The target is a nuclear transport factor 2 family protein from a Trueperaceae bacterium: MNDGDTNDIDSARRDRRTRAVRRYFDACNAASRSIFAEVLRADCVHYFPPNAGGPYRSRDAIADLWIGFVRAVGSSWTIDRLVCDGVQAVVEWTHFKPDAGEHIRGSEWYEFDDDDMIVGIWAHYASARDVERPANQLEGFPYEEQGYPSAPPPLDDAALASRREATGRA

The starting binder is an antibody Fv: VH: EVKLVESGGGLVQPGGSLSLSCAASGFKFSNSYMTWVRQPPGKALEWLALIRNAFNGGTTEYSASVKGRFTISRDNSQSILYLQMNALRAEDSATYYCTRNYINGYFFDYWGQGTTLTVSS VL: DIQMTQSPASLSVSVGETVTITCRATKNVKRLLAWYQQKQGRSPQLLVYAADFLEDGVPSRFSGSGSGTQFSLRINSLQSEDFGNYYCQHYSKKSYTFGGGTKLEIK

Predicted starting complex, target first:
Amino acid sequence: MNDGDTNDIDSARRDRRTRAVRRYFDACNAASRSIFAEVLRADCVHYFPPNAGGPYRSRDAIADLWIGFVRAVGSSWTIDRLVCDGVQAVVEWTHFKPDAGEHIRGSEWYEFDDDDMIVGIWAHYASARDVERPANQLEGFPYEEQGYPSAPPPLDDAALASRREATGRA
Amino acid sequence: EVKLVESGGGLVQPGGSLSLSCAASGFKFSNSYMTWVRQPPGKALEWLALIRNAFNGGTTEYSASVKGRFTISRDNSQSILYLQMNALRAEDSATYYCTRNYINGYFFDYWGQGTTLTVSS
Amino acid sequence: DIQMTQSPASLSVSVGETVTITCRATKNVKRLLAWYQQKQGRSPQLLVYAADFLEDGVPSRFSGSGSGTQFSLRINSLQSEDFGNYYCQHYSKKSYTFGGGTKLEIK
């Protein structure tokens, strides 16, 4: 029995699935259907809390949702934490809506098929929604002190170029 | 296919009351914010009221012109939006439209065909 | 509160012409502006959102532009079905304001 070979296979799968999740956020930030197609299986389902929207039962429906936010309010997203064990992944994220002057924090679970394509995404919001707050997030957690973004970080040039192509602007 | 169908319009005397309804189909009604807009004959569109989905608190907003007289409400189990109109005035005479808000209360992506209210003696 | 001023109030033009309708906001509304078309005797329909994105199914002869306080709707090569009323609208999470409208009539 060769433990080193098993560890290398498990580590490689973990790395691929981690990259798929990071690439999914690249797709969101770039508003790029072609990048969504790299990482979401065609029948991928995205689940949300009751009455928040969805479920969205295809890659195209998920892409439509996020591109719609980019178009409507200039949305961008950050990965604040990511954990992947090679089987599943969890992200703690922030969804910035700069044109609306707000951001929302939450977490998502990811499941994959044998080709490392994302097949399921489960969204969990950090708080009930209060439309009067500029930030909807955990109560009493010191986000800035803990290194979380409080404003959208600049997108890189590749993402900006892709957004212009998909939306006619950055 | 998204459909919104308003009903309940008619002729009412000044000071009277009327309730409008809007039957929604072709989308998950409970996920959406919903809105009422009116248009007096030959005049511009006027936003009246917004109701949010339960995830965003189920709260309401009103234009200053109707606040205190009109009440927006919803029945998610039947997919019906309501507008209760009290203390009606001649200037409330209009076609009333039910609209669906795009994601989180933005612009209005679907409109009903409207129902007409006339307030006259 | 935000007010939206449209101009012109009406326009008499011929098929094939190019038309520009403008909308001014009293405050910076960034890109949070939509355009609606209302044909005679019909309910409004969304044309443009976020200042310059065409709704699906809207002909490419329509285009929106602007940000901040100045916005425009352009209709190239007018068709007979384009006559009617056009409204701009500022939208937010809490309230909405329509412009006064522009009536586009056949000359």
């Amino acid at each position: 029995m060769n433990d080193g070979d098993t560890n290398d296979i498990d580590s490689a799968r973990r790395d691929r699935r981690t990259r798929a999740v990071r690439r999914y956020f690249d797709a969101c930030n770039a508003a790029s259907r072609s990048i969504f197609a790299e990482v979401l299986r065609a029948d991928c389902v995205h689940y949300f809390p009751p009455n928040a929207g969805g479920p969205y039962r295809s890659r195209d429906a998920i892409a439509d949702l996020w591109i719609g936010f980019v178009r409507a309010v200039g949305s961008s997203w950050t990965i604040d934490r990511l954990v992947c064990d090679g089987v599943q992944a969890v992200v703690e994220w922030t969804h910035f809506k700069p044109d609306a002057g707000e951001h929302i924090r939450g977490s998502e679970w990811y499941e994959f098929d044998d080709d490392d394509m994302i097949v399921g995404i489960w969204a969990h919001y950090a708080s009930a929604r209060d439309v009067e707050r500029p930030a909807n997030q955990l109560e009493g957690f010191p986000y800035e002190e803990q290194g979380y973004p409080s404003a959208p970080p600049p997108l890189d040039d590749a993402a900006l170029a892709s957004r212009r192509e998909a939306t006619g602007r950055a | 296919e998204v459909k919104l169908v308003e009903s309940g319009g008619g002729l009412v005397q000044p000071g009277g009351s009327l309730s409008l309804s809007c039957a929604a189909s072709g989308f998950k009604f409970s996920n959406s914010y919903m809105t009422w807009v009116r248009q007096p004959p030959g005049k511009a569109l006027e936003w009246l009221a917004l109701i949010r989905n339960a995830f965003n608190g189920g709260t309401t907003e009103y234009s200053a012109s109707v606040k205190g007289r009109f009440t927006i409400s919803r029945d998610n189990s039947q997919s019906i939006l309501y507008l209760q109109m009290n203390a009606l005035r001649a200037e409330d005479s209009a076609t009333y439209y039910c609209t669906r808000n795009y994601i989180n209360g933005y612009f209005f992506d679907y409109w009903g065909q409207g129902t007409t209210l006339t307030v006259s003696s | 509160d935000i007010q939206m001023t449209q101009s012109p109030a009406s326009l008499s033009v011929s098929v094939g012409e190019t038309v520009t309708i403008t909308c001014r906001a009293t405050k910076n509304v960034k890109r949070l502006l939509a355009w609606y078309q209302q044909k005679q005797g019909r309910s409004p329909q969304l044309l443009v959102y976020a200042a310059d994105f065409l709704e699906d199914g809207v002909p490419s002869r329509f285009s929106g532009s602007g940000s901040g306080t100045q916005f425009s709707l352009r209709i190239n090569s007018l068709q007979s079905e384009d006559f009617g009323n056009y409204y701009c609208q500022h939208y937010s999470k809490k309230s909405y304001t329509f412009g006064g409208g522009t009536k586009l009539e056949i000359k």

On the target, the site takes in a loop from Pro49 to Gly54, a helical stretch around Phe69 and Ala72, and a region rich in charges that includes Asp99, Glu102, Arg129 and Glu132. Numbering runs sequentially along each chain, with no antibody scheme applied. All structures here are modelled, and all binding effects are predicted from them, not measured. Each variant makes one swap in the incumbent, the best design so far, and is compared with it.

## Leucine at heavy-chain 103

Ile103, in CDR-H3, rests against the target's Phe69. What does leucine in place of Ile103 do to the interaction?

It is predicted to tighten it, and this variant becomes the incumbent. Leucine keeps Phe69 and also reaches the target's Gly68, though light-chain Ala50 loses contact with Ala72. Leucine branches farther from the backbone, which may suit this hydrophobic helix face better.

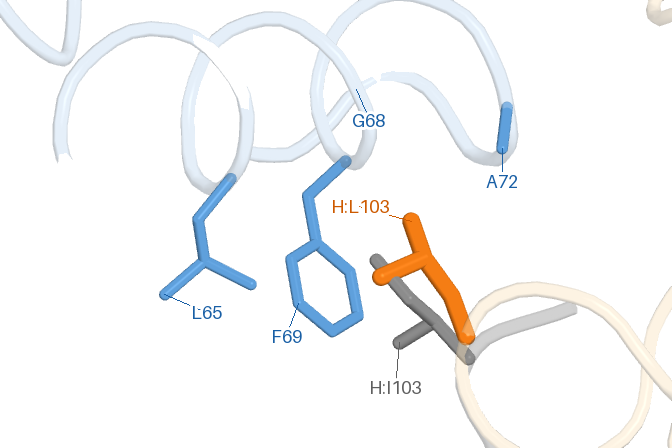
Leucine (orange) in place of heavy-chain Ile103 (gray), with the target's Leu65, Gly68, Phe69 and Ala72 in blue. Each close-up shows one of several predicted models, with close polar atoms joined by dashes; the discussion ignores those that don't recur across predictions.

## Isoleucine at heavy-chain 33

Tyr33, in CDR-H1, only grazes the target's Val131. Would you keep a variant with isoleucine in place of Tyr33, or drop it?

Keep it; predicted binding improves, making it the incumbent. Isoleucine has no lasting hold on the target. Heavy-chain Asn104 gains contact with Phe69, while heavy-chain Asn31, Phe55 and Leu103 lose their links to Gly54, Arg129 and Gly68, respectively. The contacts do not explain the gain, though a smaller side chain might let the loops resettle.

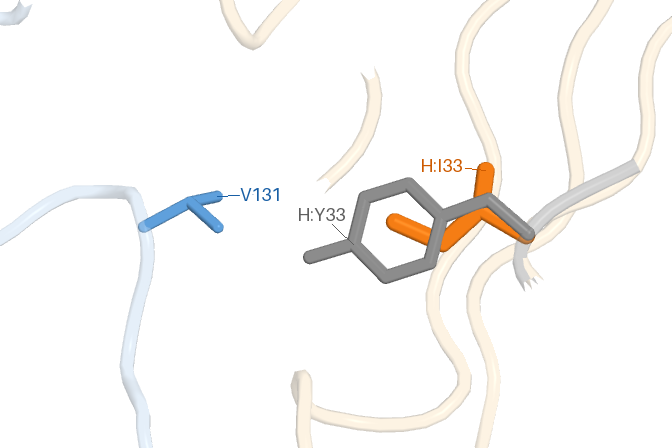
Isoleucine in place of heavy-chain Tyr33, with the target's Val131.

## Threonine at heavy-chain 28

Lys28, in CDR-H1, has no stable contact with the target. What is the verdict on threonine in place of Lys28?

Neutral, by prediction, so the incumbent stays. Threonine does not engage the target either, which probably explains why the lost charge matters little.

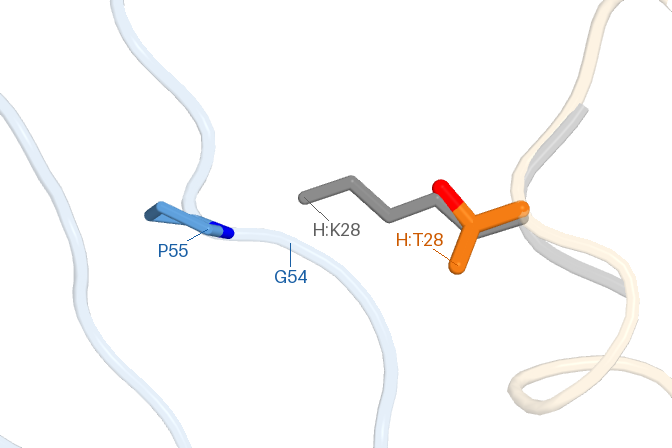
Threonine in place of heavy-chain Lys28, with the target's Gly54 and Pro55.

## Aspartate at heavy-chain 31

Asn31, in CDR-H1, lies against the target's Asn51 and Gly53. With aspartate in place of Asn31, is binding predicted to drop?

No, it is predicted to stay about level, and the swap is left behind. Aspartate touches the same residues, while heavy-chain Asn104 slips off Phe69. This uncharged stretch of the target seems indifferent to the added charge.

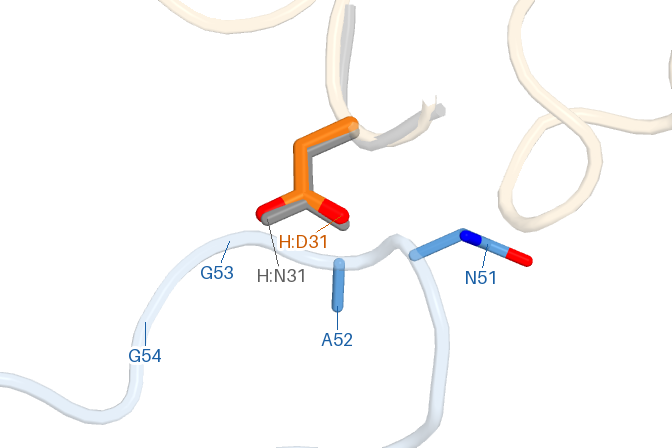
Aspartate in place of heavy-chain Asn31, with the target's Asn51, Ala52, Gly53 and Gly54.

## Glutamate at heavy-chain 104

Asn104, in CDR-H3, touches the target's Phe69 and Arg129. Does glutamate in place of Asn104 give tighter, looser or the same binding?

Tighter, in the model, and this variant takes over as incumbent. Glutamate keeps Phe69 and forms salt bridges with the target's Lys97 and Arg129. These likely outweigh both repulsion from the target's nearby Glu102 and the loss of a hydrogen bond from light-chain Lys93 to the Val131 backbone.

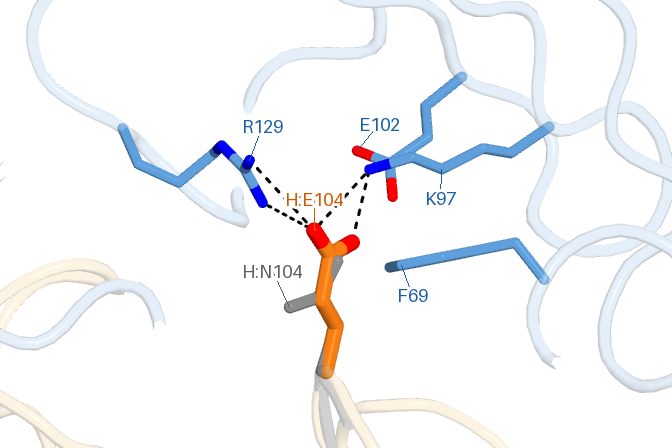
Glutamate in place of heavy-chain Asn104, with the target's Phe69, Lys97, Glu102 and Arg129.

## Tyrosine at heavy-chain 55

Phe55, in CDR-H2, nestles against the target's Pro49, Asn51, Ala52 and Tyr125. What consequence does tyrosine in place of Phe55 have for binding?

Little or none is predicted, and phenylalanine stays. Tyrosine trades Pro49 for Arg129 and holds the rest, while heavy-chain Asn31 and light-chain Lys93 gain hydrogen bonds to the target's backbone. The shared aromatic ring probably does much the same job.

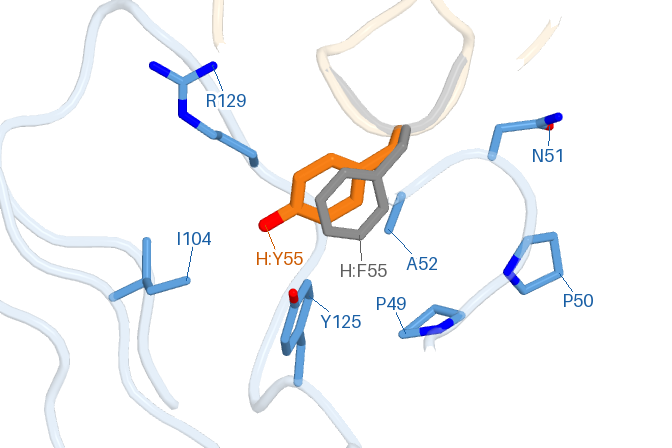
Tyrosine in place of heavy-chain Phe55, with target residues including Pro49, Asn51, Ala52, Tyr125 and Arg129.

## Phenylalanine at heavy-chain 102

Tyr102, in CDR-H3, covers the target's Gly68 and Ala72. What does phenylalanine in place of Tyr102 do to the interaction?

Nothing notable; the modelled interaction holds, as does the incumbent. Phenylalanine covers the same small residues, suggesting that the hydroxyl adds little.

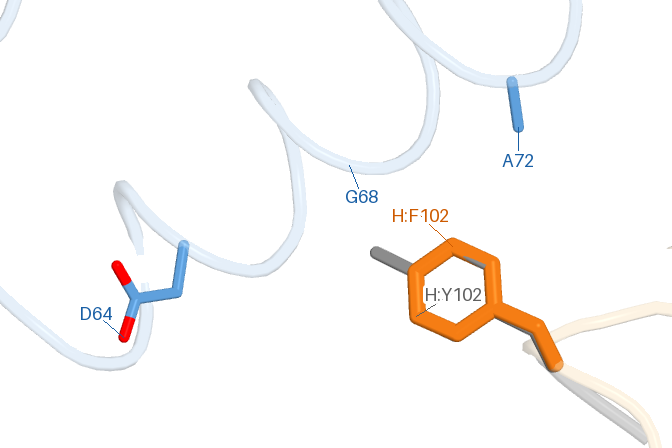
Phenylalanine in place of heavy-chain Tyr102, with the target's Asp64, Gly68 and Ala72.

## Leucine at light-chain 30

Lys30, in CDR-L1, hydrogen-bonds to the backbone of the target's Pro98 and leans on Asp99. Would you keep or drop leucine in place of Lys30?

Either would do; predicted binding hardly shifts, so lysine remains. Leucine retains Asp99 but cannot make the hydrogen bond. That bond may be worth little, or new contacts from heavy-chain Phe55 and Glu104 to Arg129 may compensate.

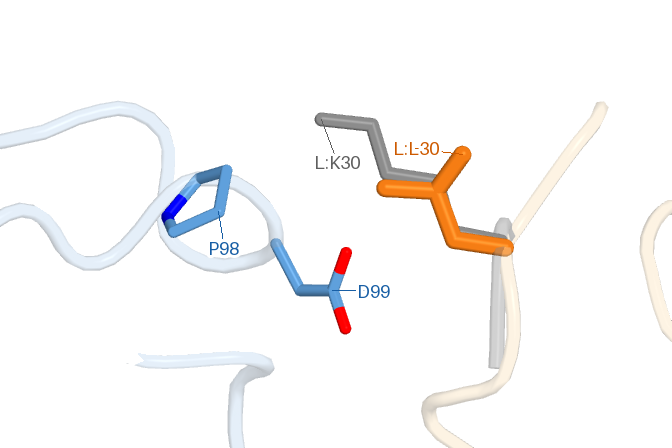
Leucine in place of light-chain Lys30, with the target's Pro98 and Asp99.

## Glycine at heavy-chain 31

Asn31 still sits against the target's Asn51 and Gly53. What is the verdict on glycine in place of Asn31?

The prediction is neutral, and the incumbent stands. Glycine only brushes the target loop, but heavy-chain Lys28 now meets Gly53 and Gly54, hydrogen-bonding to the latter's backbone. With aspartate also tolerated, asparagine looks dispensable, perhaps partly because a neighbour can fill in.

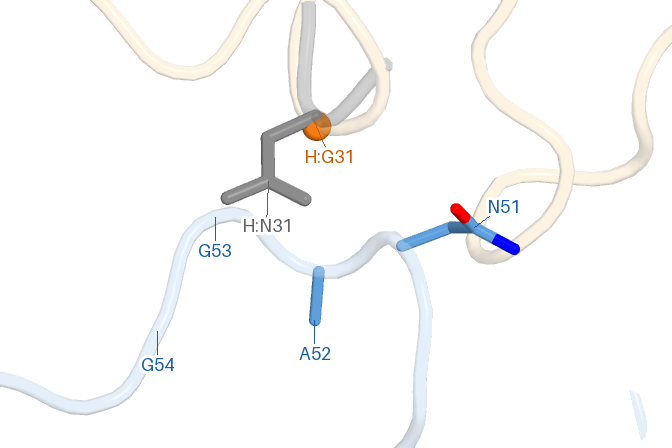
Glycine in place of heavy-chain Asn31, with the target's Asn51, Ala52, Gly53 and Gly54.

## Lysine at heavy-chain 55

The incumbent's Phe55 contacts the target's Pro49, Asn51, Ala52 and Tyr125. With lysine in place of Phe55, is binding predicted to drop?

Yes, it is predicted to drop sharply, and the variant is discarded. Lysine keeps Ala52 and Tyr125 but loses Pro49 and Asn51. Tyrosine also gives up Pro49 without harm, so the likelier cause is the missing ring: a thin, flexible chain fills this niche poorly and brings a positive charge near the target's Arg129.

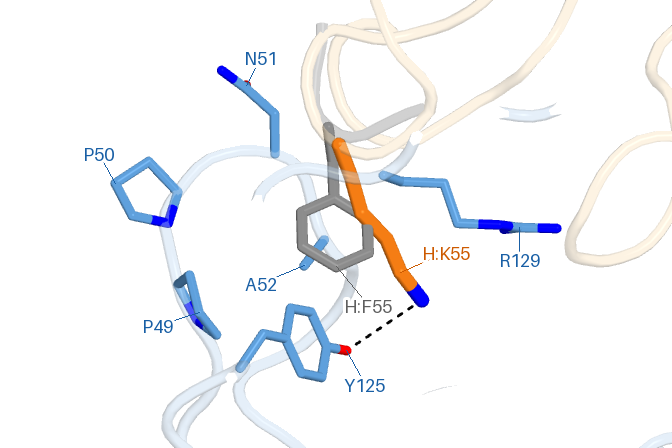
Lysine in place of heavy-chain Phe55, with the target's Pro49, Pro50, Asn51, Ala52, Tyr125 and Arg129.

## Serine at heavy-chain 57

Gly57, in CDR-H2, just skims the target's Arg129. Does serine in place of Gly57 give tighter, looser or the same binding?

About the same, as computed, so glycine stays. Serine makes only glancing contact with Arg129 and Val131, apparently too little to matter.

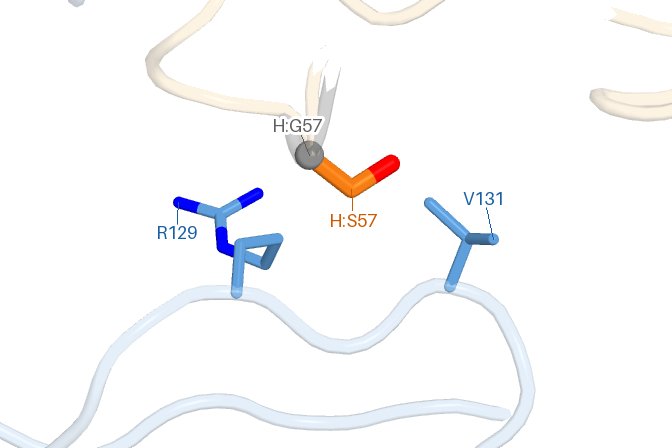
Serine in place of heavy-chain Gly57, with the target's Arg129 and Val131.

## Serine at light-chain 93

Lys93, in CDR-L3, lies against the target's Glu102 and forms a salt bridge with it. What consequence does serine in place of Lys93 have for binding?

Predicted binding is essentially unchanged, and the incumbent remains. Serine loses Glu102 and hardly reaches Arg129 and Val131. Meanwhile heavy-chain Phe55 gains the target's Ala128, and both it and heavy-chain Glu104 gain hydrogen bonds to Arg129. These may offset the lost bridge, or the bridge may contribute little.

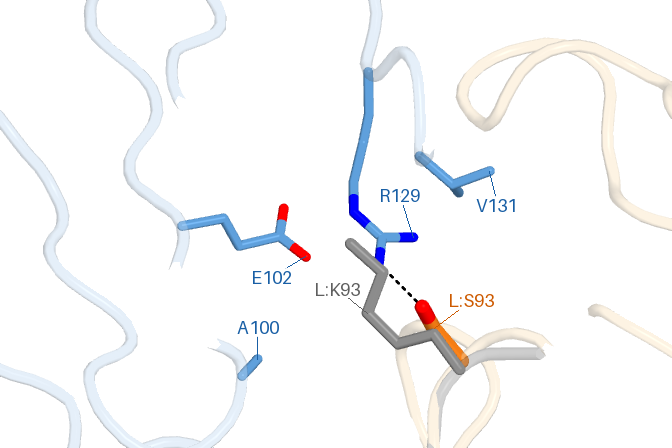
Serine in place of light-chain Lys93, with the target's Ala100, Glu102, Arg129 and Val131.

## Proline at light-chain 32

Leu32, in CDR-L1, touches the target's Asp99. What does proline in place of Leu32 do to the interaction?

The interaction is expected to hold steady, and the swap is not adopted. Proline keeps Asp99, and the loop seems to accept its rigid ring. Heavy-chain Leu103 and Tyr106 and light-chain Tyr91 gain contacts along the target's helix, without evident benefit.

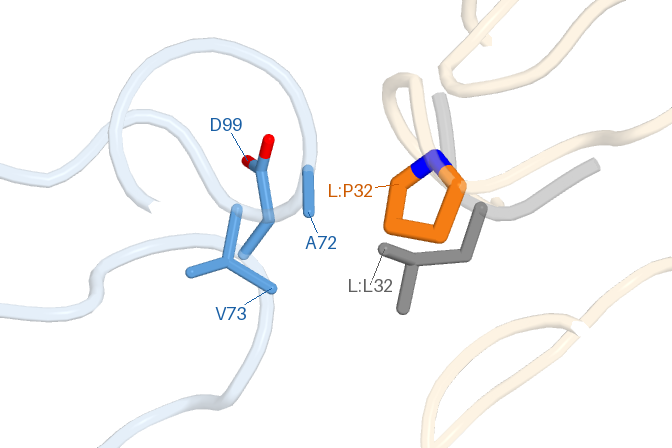
Proline in place of light-chain Leu32, with the target's Ala72, Val73 and Asp99.

## Alanine at heavy-chain 57

Gly57 is in only faint contact with the target's Arg129. Would you keep or drop alanine in place of Gly57?

It makes little difference to predicted binding, so the incumbent stays. Alanine also just grazes Arg129. As with serine, there seems to be room for a small side chain but little for it to grip.

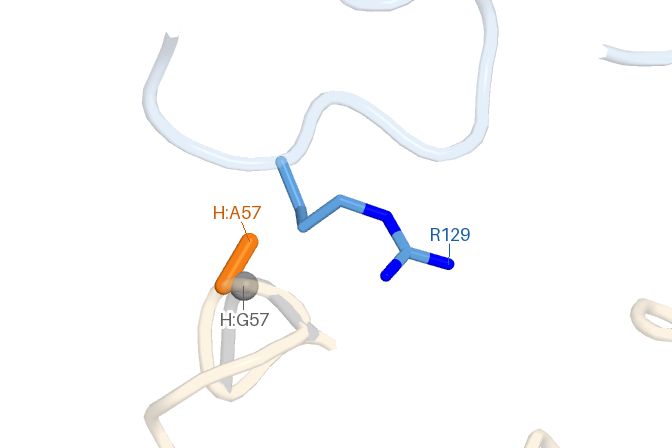
Alanine in place of heavy-chain Gly57, with the target's Arg129.

## The resulting design

The overall best carries three heavy-chain swaps: leucine in place of Ile103, isoleucine in place of Tyr33 and glutamate in place of Asn104. It is predicted to bind far better than the start, with a confidently modelled interface.

Its sequences are: VH: EVKLVESGGGLVQPGGSLSLSCAASGFKFSNSIMTWVRQPPGKALEWLALIRNAFNGGTTEYSASVKGRFTISRDNSQSILYLQMNALRAEDSATYYCTRNYLEGYFFDYWGQGTTLTVSS VL: DIQMTQSPASLSVSVGETVTITCRATKNVKRLLAWYQQKQGRSPQLLVYAADFLEDGVPSRFSGSGSGTQFSLRINSLQSEDFGNYYCQHYSKKSYTFGGGTKLEIK

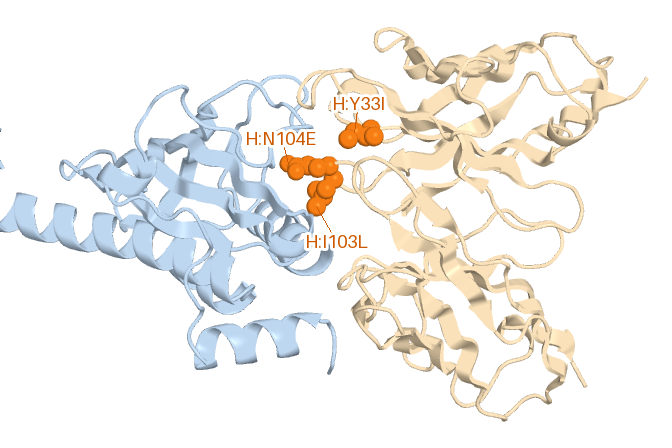
The whole final complex, with the target pale blue, the binder pale orange and side chains that differ from the start as orange spheres.

## What this target wants

The predictions favor an interface carried largely by CDR-H2 and CDR-H3. Heavy-chain 55 does best with an aromatic ring, phenylalanine or tyrosine, against the target's Asn51, Ala52 and Tyr125. Along the target's helix, either ring serves at heavy-chain 102, and leucine is preferred to isoleucine at 103, beside Phe69. Glutamate at heavy-chain 104 suits the target's Lys97 and Arg129. Isoleucine is favored over tyrosine at heavy-chain 33, apparently for indirect reasons.

Heavy-chain 28, 31 and 57 and light-chain 30, 32 and 93 tolerate the individual swaps tried, with no clear predicted gain. The models argue against lysine at heavy-chain 55, and against assuming that every added contact means tighter binding.